How does a small helical protein hold on to a surface that mixes positive charge with exposed aromatic rings? The target, a viral single-stranded DNA binding protein, offers strands rich in arginine and lysine, flanked by loops that each carry a phenylalanine. Charges must be paired and rings covered, all in competition with water.

Target sequence: MANTSLVDGVVLFNSLKNPKFKFESQTRREFTIDLVVSKKDAIAWNKRFKKQQAEIIDNQDFVAKFEMEVPFPEQDEQYKIKVKRPADYEEKDPTTLQKTGRILPIPDKYRPRVLQLVDPETRKCVDITFKDFGVGRGSKVTVQYEERDNGSFGTTARLSNVRVNELVKFETGNSFDQLGEVEEVMENPYAQKATPAPAANEGGATGGDPSQSEVEDLF

Starting binder, a 63-residue miniprotein: ELELNPEFEDPFFQENKDDMVEMYKLYKKKGKTDAEKARSSELFDKYDDGFDSADYLVKVFKQ

Backbone model:
């Protein structure tokens, strides 16, 4: 069983339901969560993860960029960390242990689960991973992560599960601000369709995100 | 013309120097061809578990 650690924070962005392609990758996706943490936790994080240090955002830039009040108003600046987990792996032949070249989604049992805290006293939670709403910006969460030794790159954090302590639901209407309001959320039956470039990566029957154009910016 | 930040010393970079230089050049290039996009994807996937986007490369090379 891997050693796990916890960090509390306020959500800025996440791709916990539908993983996004890694930066510059055509084949590898990742589950991610970006959160603002206390200065104390950022210092501890930076001491542990030398190559994945917290981003420092001054309060004026924070308010301008995210259009929300700073999560830690007693601080002159805010600290953002990103915790992520690969969503894909390269298949190995079970007999020869050689890589086959196929890139496959990780088994569902390893994907991050999102739990909503419903009773703080008993710490009872409800799994909301696949609900028709998301964890919105401003939600207060506890992120569970594993530590990995990556050789000369050093120690990195690998996202495990997320507990939502105070939920701000992600609404879908912001992309339709100029067009109107959506009264109900409809699941796209083609949400797992391959992107328009299916030939080079024949492995995926489900395909990638429905379109890069509507959510290209990483939040 | 690529210059390193003078205070930057990292064994990971030295072990992987040619790849890091190529990755940064591809990252900064506007209007990549399909071959260049595929090459960039290959390089970034090679380091996918320990490498966090362009943030590392931006710290290593002078802007």
């Amino acid at each position: 069983m891997a050693n796990t650690s916890l960090v509390d924070g306020v959500v800025l962005f996440n791709s916990l339901k539908n993983p996004k392609f890694k930066f510059e990758s055509q084949t590898r996706r990742e589950f991610t969560i970006d959160l603002v943490v206390s200065k104390k936790d950022a210092i501890a994080w930076n001491k542990r993860f030398k190559k994945q240090q917290a981003e420092i955002i001054d309060n004026q830039d924070f308010v301008a960029k995210f259009e929300m009040e700073v999560p830690f108003p007693e601080q002159d600046e805010q600290y953002k960390i990103k915790v992520k987990r690969p969503a894909d792996y390269e298949e190995k032949d079970p007999t020869t242990l050689q890589k086959t070249g196929r890139i496959l989604p990780i088994p569902d049992k390893y994907r991050p689960r999102v739990l909503q805290l419903v009773d703080p006293e008993t710490r009872k939670c409800v799994d909301i991973t696949f609900k028709d709403f998301g964890v919105g910006r401003g939600s207060k969460v506890t992120v569970q992560y594993e530590e990995r030794d990556n050789g000369s790159f050093g120690t990195t954090a690998r996202l495990s599960n997320v507990r939502v302590n105070e939920l701000v639901k992600f609404e879908t209407g912001n992309s339709f601000d100029q067009l109107g309001e959506v009264e109900e959320v409809m699941e796209n039956p083609y949400a797992q369709k391959a992107t328009p470039a299916p030939a080079a990566n024949e492995g995926g029957a489900t395909g990638g995100d429905p379109s890069q154009s509507e959510v290209e910016d990483l939040f | 013309e690529l210059e390193l930040n003078p205070e930057f010393e990292d064994p990971f970079f030295q072990e992987n120097k040619d790849d890091m230089v190529e990755m940064y050049k591809l990252y900064k290039k506007k209007g990549k061809t399909d071959a260049e996009k595929a090459r960039s994807s290959e390089l970034f996937d090679k380091y996918d578990d320990g490498f966090d986007s362009a943030d590392y490369l931006v710290k290593v090379f002078k802007q």

Every structure and effect described here is computed, and none has been confirmed by experiment. Swaps are always made in the binder, and each mutant is compared with the parent, the best design up to that point.

## Mutant 1

Q: What happens on changing phenylalanine 12 to tyrosine and aspartate 49 to serine? Phe12, in helix 1, rests on the target's Ser152 and Phe153. Asp49, in helix 2, forms salt bridges with target Arg148 and Arg158.

A: The predicted effect is negative, and no reliable binding pose emerges. Serine lacks the charge to pair with arginine, but either swap could be responsible.

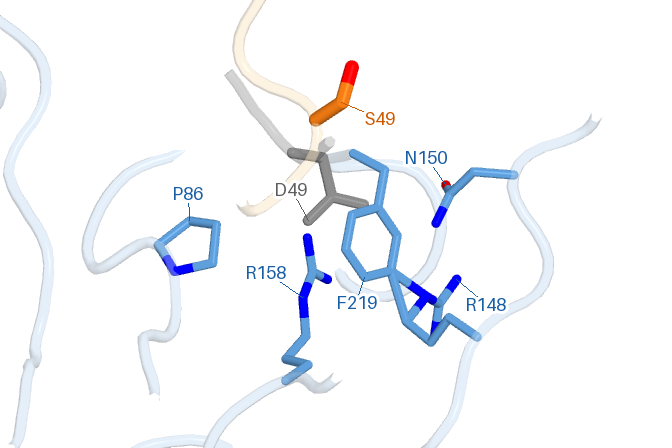
Aspartate 49 to serine near target Arg148 and Arg158, with the old side chain gray, the new one orange and target residues blue. Only one of the repeated predictions is pictured each time, with dashes for its possible hydrogen bonds; the text counts only contacts that most of the models share.

## Mutant 2

Q: Binder Ser40, in helix 2, hydrogen-bonds to target Glu24. What if we change serine 40 to histidine, along with the arginine-pairing aspartate 49 to leucine?

A: This pair has a negative predicted effect and leaves the placement uncertain. Leucine offers the arginines no charge, and histidine may be too bulky; we cannot separate the two.

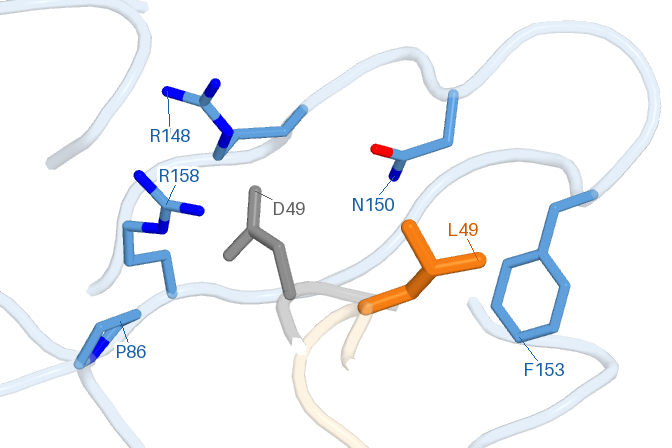
Aspartate 49 to leucine, with target Arg148, Asn150 and Arg158.

## Mutant 3

Q: How about serine 41 to histidine, aspartate 49 to tyrosine and serine 53 to aspartate? Ser41 lies against target Ser25 and Gln26, bonding to the latter's backbone. Asp49 holds the two arginines, and Ser53, in helix 3, has no lasting contact.

A: The predicted effect is strongly negative, with no dependable pose. Every mutant lacking Asp49 has fallen behind, which suggests its charge matters, though it never changes alone.

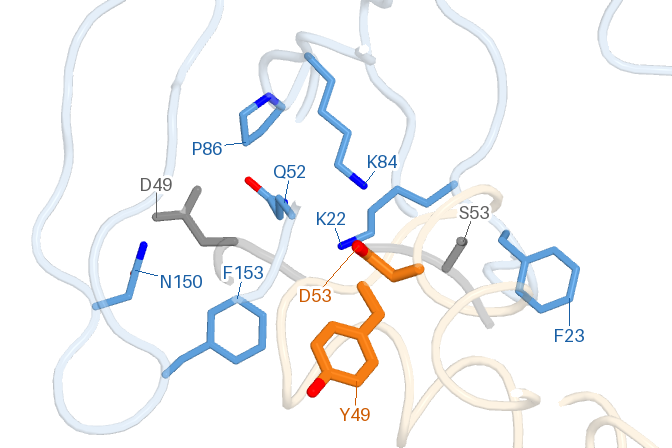
Aspartate 49 to tyrosine and serine 53 to aspartate on the parent's pose, with target Lys84, Asn150 and Phe153.

## Mutant 4

Q: Binder Lys37, in helix 2, only grazes target Gln26. What does lysine 37 to glutamate do?

A: Its predicted effect is negative, and the pose becomes uncertain. So faint a contact does not explain this, but evidently a basic site does not welcome acid everywhere.

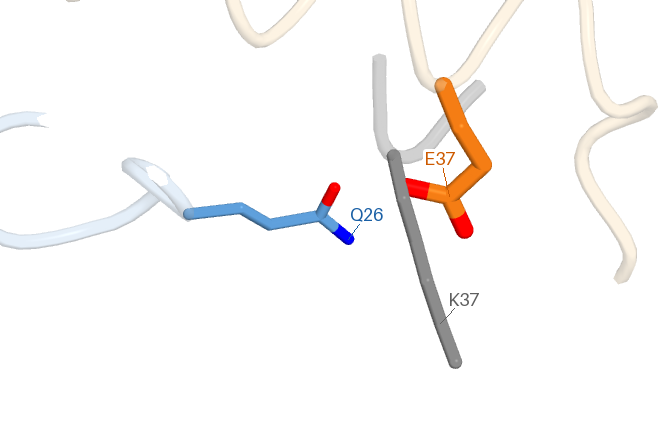
Lysine 37 to glutamate beside target Gln26.

## Mutant 5

Q: What follows from serine 40 to methionine alone, at the position that hydrogen-bonds to target Glu24?

A: A large negative effect is predicted, without a trustworthy pose. Methionine is longer and has no hydroxyl, so it probably forfeits the bond and crowds the target's loop.

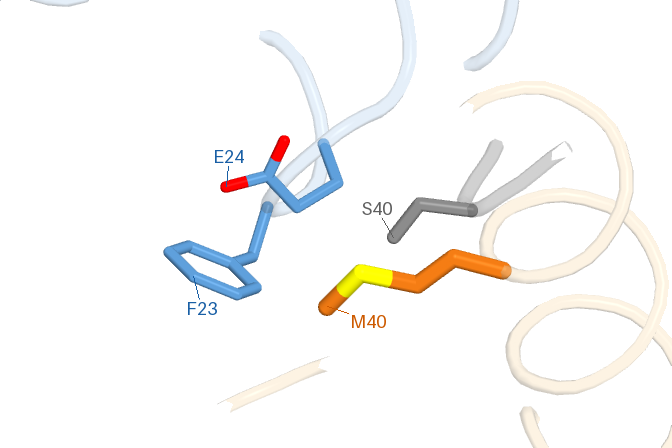
Serine 40 to methionine, with target Phe23 and Glu24.

## Mutant 6

Q: Suppose we change aspartate 10 to glutamate, aspartate 45 to asparagine and aspartate 52 to isoleucine? Asp10, in a loop, pairs with target Lys51. Asp45, in helix 2, hydrogen-bonds to target Ser25 and Thr27 and leans on Arg28. Asp52, in another loop, brushes target Lys82 and Lys84.

A: Together they have a strongly negative predicted effect, and the binder finds no clear position. Removing two acids near basic residues is a plausible cause, though no swap is isolated.

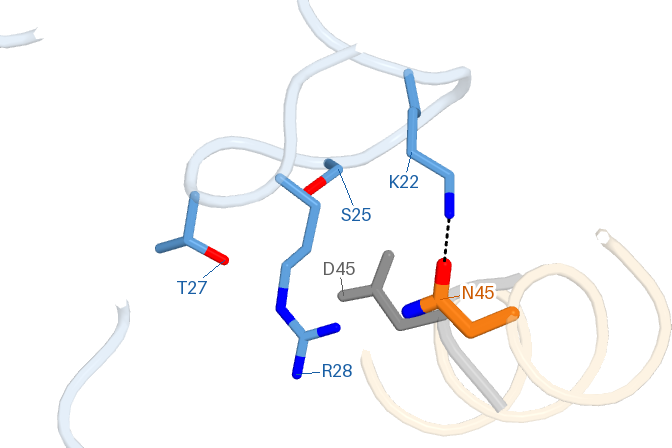
Aspartate 45 to asparagine, with target Ser25, Thr27 and Arg28.

## Mutant 7

Q: What about phenylalanine 12 to alanine with glycine 50 to glutamate? Phe12 covers target Ser152 and Phe153, while Gly50, in helix 2, lightly touches target Asn150, Phe153 and Thr156.

A: The effect is predicted to be negative. With two swaps and no credible pose to inspect, we cannot say whether the lost ring or the added acid is responsible.

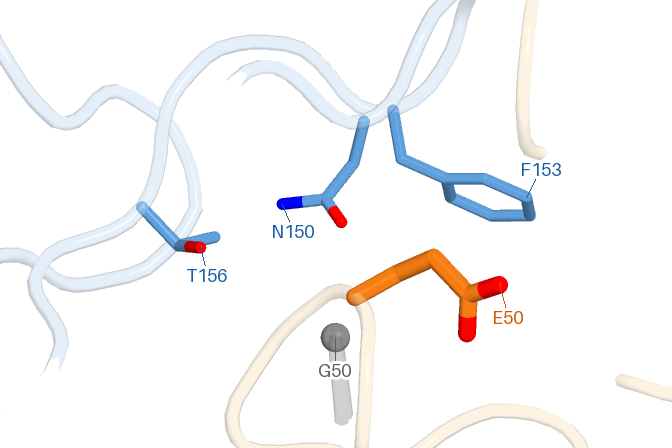
Glycine 50 to glutamate, with target Asn150, Phe153 and Thr156.

## Mutant 8

Q: Binder Phe51, in helix 2, sits against target Phe153. How does phenylalanine 51 to serine fare?

A: Here the predicted effect is sharply negative, and the pose is no longer defined. A small polar side chain presumably cannot replace the broad surface that one ring offers another.

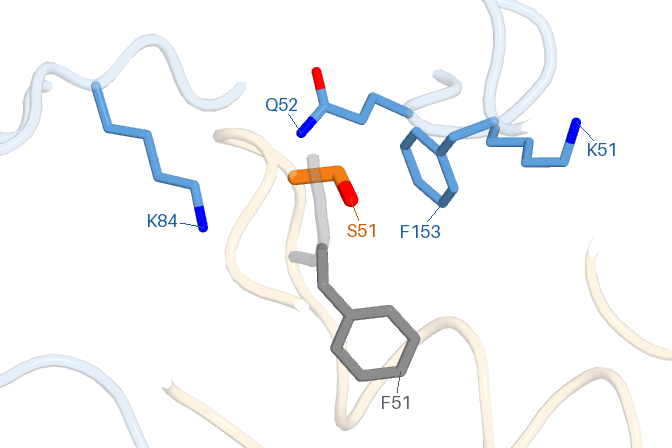
Phenylalanine 51 to serine on the parent's pose, with target Lys51 and Phe153.

## Mutant 9

Q: What does phenylalanine 12 to tyrosine do by itself, where the old ring meets target Ser152 and Phe153?

A: The predicted effect is negative, with no convincing placement. The extra hydroxyl may not fit against this loop. This swap suffices for a setback, so mutant 1 says little about Asp49.

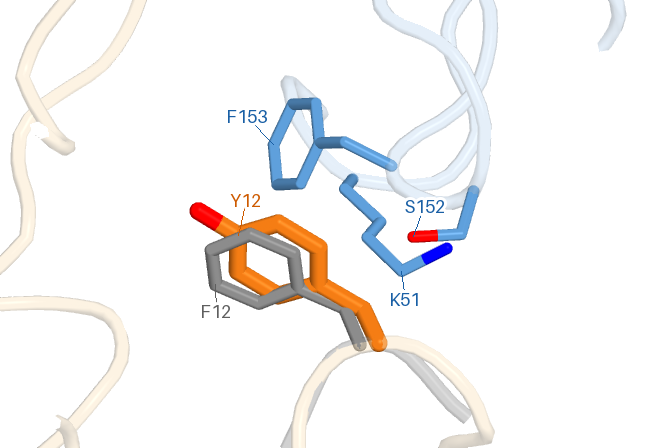
Phenylalanine 12 to tyrosine, with target Ser152 and Phe153.

## Mutant 10

Q: And phenylalanine 12 to leucine, at that same loop, combined with tyrosine 47 to isoleucine? Tyr47, in helix 2, has no consistent target contact.

A: We get a strongly negative predicted effect and no reliable pose. Leucine may fit poorly, or Tyr47 may support the binder's own fold; the contacts cannot decide.

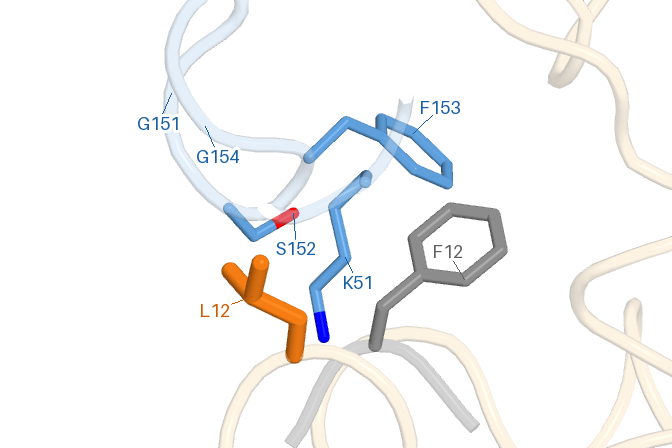
Phenylalanine 12 to leucine, with target Gly151, Ser152 and Phe153.

## Mutant 11

Q: Ser40 donates a hydrogen bond to the target's acidic Glu24. What comes of serine 40 to lysine?

A: The predicted effect comes out negative, and the pose is unresolved. Lysine could in principle pair with glutamate, but like histidine and methionine it is much larger than serine. The position seems to need a short side chain.

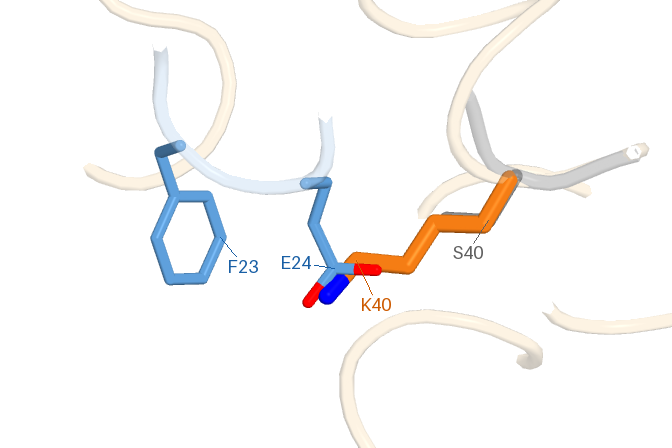
Serine 40 to lysine on the parent's pose, with target Phe23 and Glu24.

## Mutant 12

Q: What if we change glutamate 15 to aspartate and aspartate 52 to proline? Glu15, in helix 1, hydrogen-bonds to target Ser152, and Asp52 skims target Lys82 and Lys84.

A: A negative effect is predicted, again without a settled pose. Aspartate may fall short of the serine, while proline removes a charge and restricts the backbone. Either could account for it.

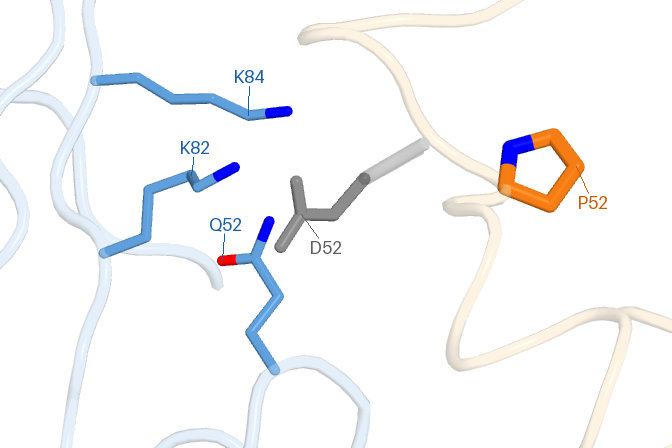
Aspartate 52 to proline on the parent's pose, with target Lys82 and Lys84.

## Mutant 13

Q: Binder Tyr27, in helix 1, lies on target Phe23. What is the effect of tyrosine 27 to histidine?

A: The predicted effect is about neutral, so the parent stays. His27 still meets Phe23 and adds a hydrogen bond to target Glu24. However, the binder shifts, and its Asp48 loses a backbone hydrogen bond to target Lys22 and a salt bridge with Arg28. Gain and loss appear to cancel.

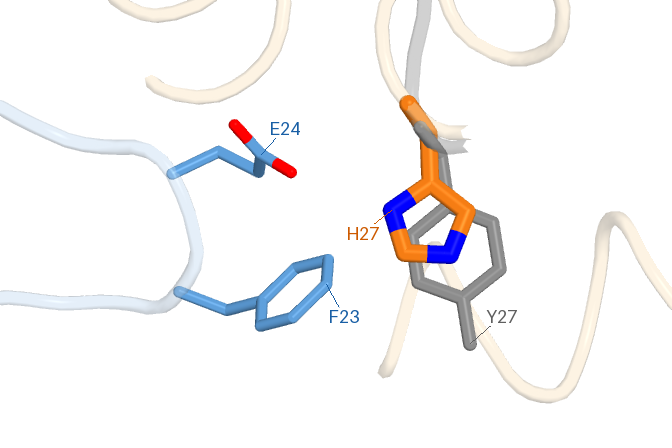
Tyrosine 27 to histidine, with target Phe23 and Glu24.

## Mutant 14

Q: Neither Asn5, in a binder loop, nor Ser53 makes steady contact with the target. What do asparagine 5 to proline and serine 53 to asparagine bring?

A: The predicted effect is positive, and this mutant becomes the parent. Pro5 stays off the interface, while Asn53 settles against target Phe153 and the pose shifts. Binder Asp49 gains a salt bridge with target Arg28, and Ser41 trades target Ser25 and Gln26 for a hydrogen bond to the Glu24 backbone. Binder Asp10 releases target Lys51, and Asp48 approaches the like-charged target Glu30. The new seating may explain the gain, but neither swap can be credited alone.

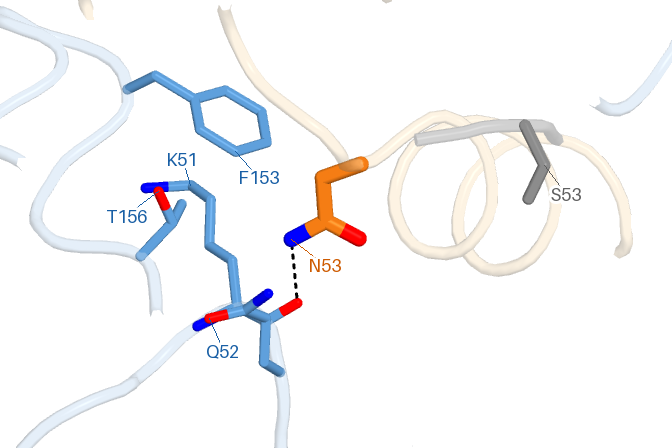
Serine 53 to asparagine, with the old binder laid onto the new pose, near target Lys51 and Phe153.

## Mutant 15

Q: In this parent, the backbone of Gly50 hydrogen-bonds to target Arg148. What happens with glycine 50 to lysine?

A: The predicted effect is strongly positive, and Lys50 is carried forward. The backbone bond remains and no new contact appears, so contacts do not explain the gain. Lysine favors a helix more than glycine does and may steady helix 2. Glutamate would too, but mutant 7 tested it with another swap and an earlier parent.

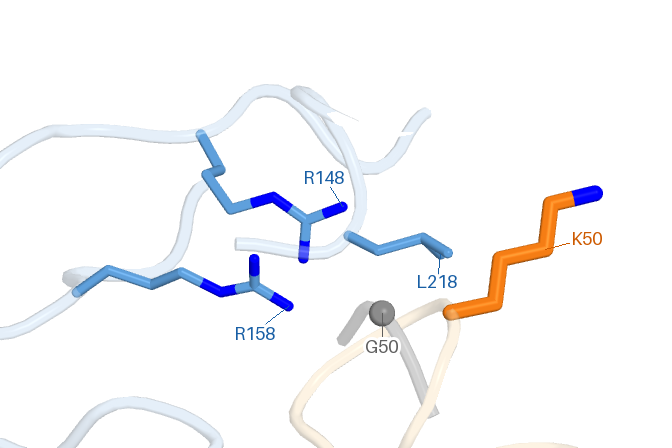
Glycine 50 to lysine, with target Arg148 and Arg158.

## Mutant 16

Q: How do glutamate 15 to aspartate, serine 40 to asparagine and aspartate 55 to valine fare? Glu15 bonds to target Ser152 and Ser40 to target Glu24. Asp55, in helix 3, forms salt bridges with target Lys82 and Lys84.

A: Their predicted effect is heavily negative, with no secure pose. Three polar contacts are disturbed at once, and valine cannot pair with lysine, but each swap's share is unknown.

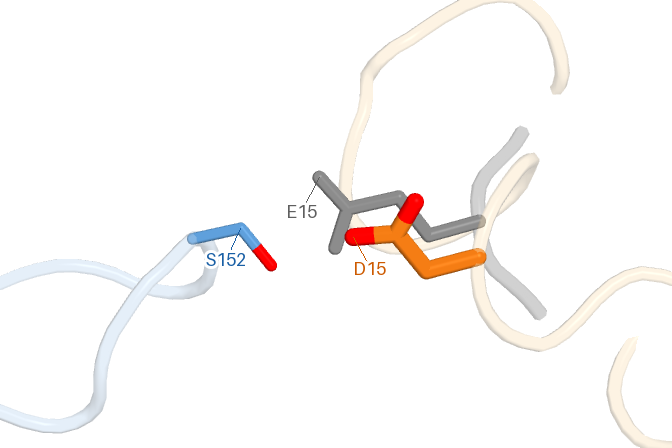
Glutamate 15 to aspartate beside target Ser152.

## Mutant 17

Q: What about phenylalanine 12 to alanine, phenylalanine 51 to tyrosine and asparagine 53 to glycine? Phe12 rests on target Ser152 and Phe153. Phe51 now lies against target Asn150, also bonding to it through the backbone, and Asn53 touches target Phe153.

A: A positive effect is predicted, and all three swaps enter the parent. Ala12 keeps both contacts, Tyr51 lies on Phe153, and Gly53 only grazes that ring. Binder Asp52 gains packing against target Arg148. Smaller neighbors may let Tyr51 reach Phe153, although no swap is isolated. Ala12 also appeared in mutant 7, so its value may depend on context.

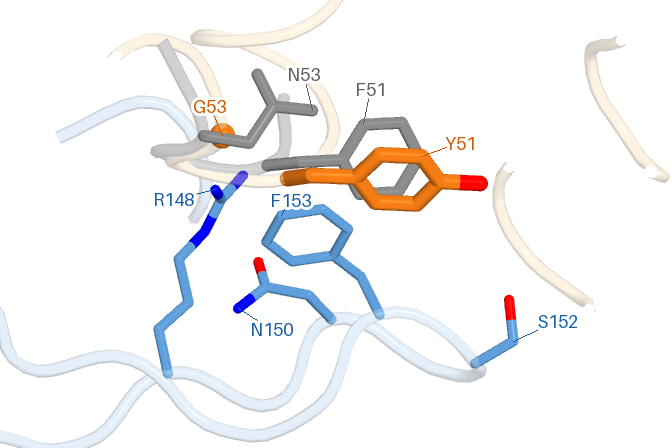
Phenylalanine 51 to tyrosine and asparagine 53 to glycine, with target Arg148, Asn150 and Phe153.

## Mutant 18

Q: Glu15 still hydrogen-bonds to target Ser152. What does glutamate 15 to histidine do?

A: The predicted effect is large and negative. His15 makes no stable contact. Binder Ser41 loses its bond to the target's Glu24 backbone and rests on Ser25 and Gln26, while binder Asp45 gains a bond to target Thr27. These apparently do not compensate. With the two aspartate mutants, this suggests that glutamate's reach and carboxylate both matter.

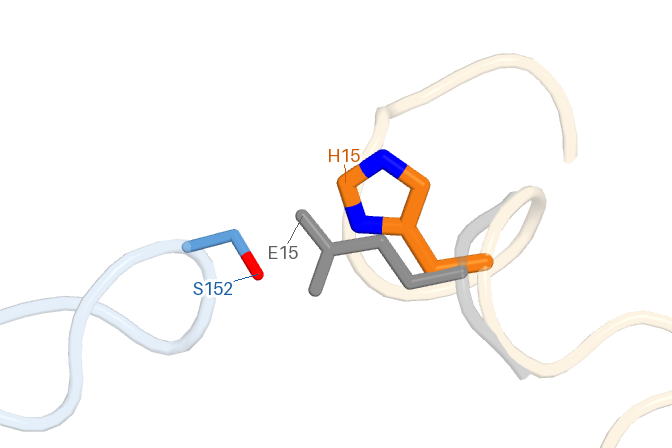
Glutamate 15 to histidine beside target Ser152.

## What the target wants

The best design is mutant 17, predicted to be far better than the start and to have a well-defined interface. It carries Pro5, Ala12, Lys50, Tyr51 and Gly53.

Its sequence: ELELPPEFEDPAFQENKDDMVEMYKLYKKKGKTDAEKARSSELFDKYDDKYDGADYLVKVFKQ

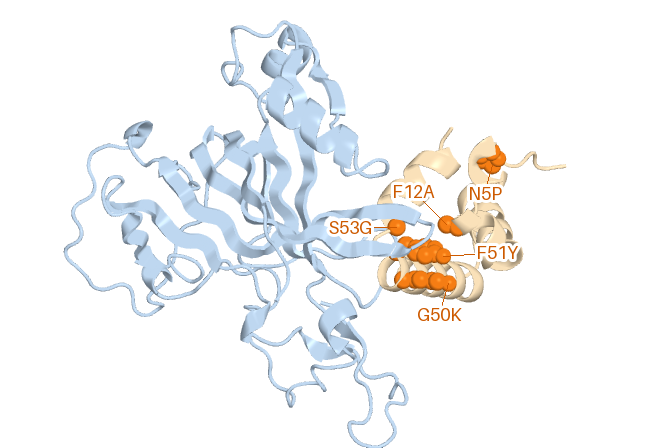
The final complex, with the target pale blue, the binder pale orange and side chains that differ from the start as orange spheres.

The predictions favor covering both target phenylalanines. Binder Tyr27, Phe44 and Val58 meet Phe23, while Ala12, Tyr51 and Tyr56 meet Phe153. Position 51 appears to need a ring, position 27 tolerates histidine, and position 12 can be small in the final setting.

They also favor acids placed at particular basic residues. Binder Asp48 pairs with target Lys22, Asp49 with Arg28, Asp52 with Arg148 and Arg158, and Asp55 with Lys84, while Asp45 bonds to Ser25 and leans on Arg28. Mutants removing these acids all carried other swaps, so that evidence is collective.

Single swaps give firmer support for glutamate at binder position 15, reaching target Ser152, for serine at 40, bonding to target Glu24, and for lysine over glycine at 50. The predictions argue against bulk at 40, serine at 51, histidine at 15, tyrosine at 12 and glutamate at 37.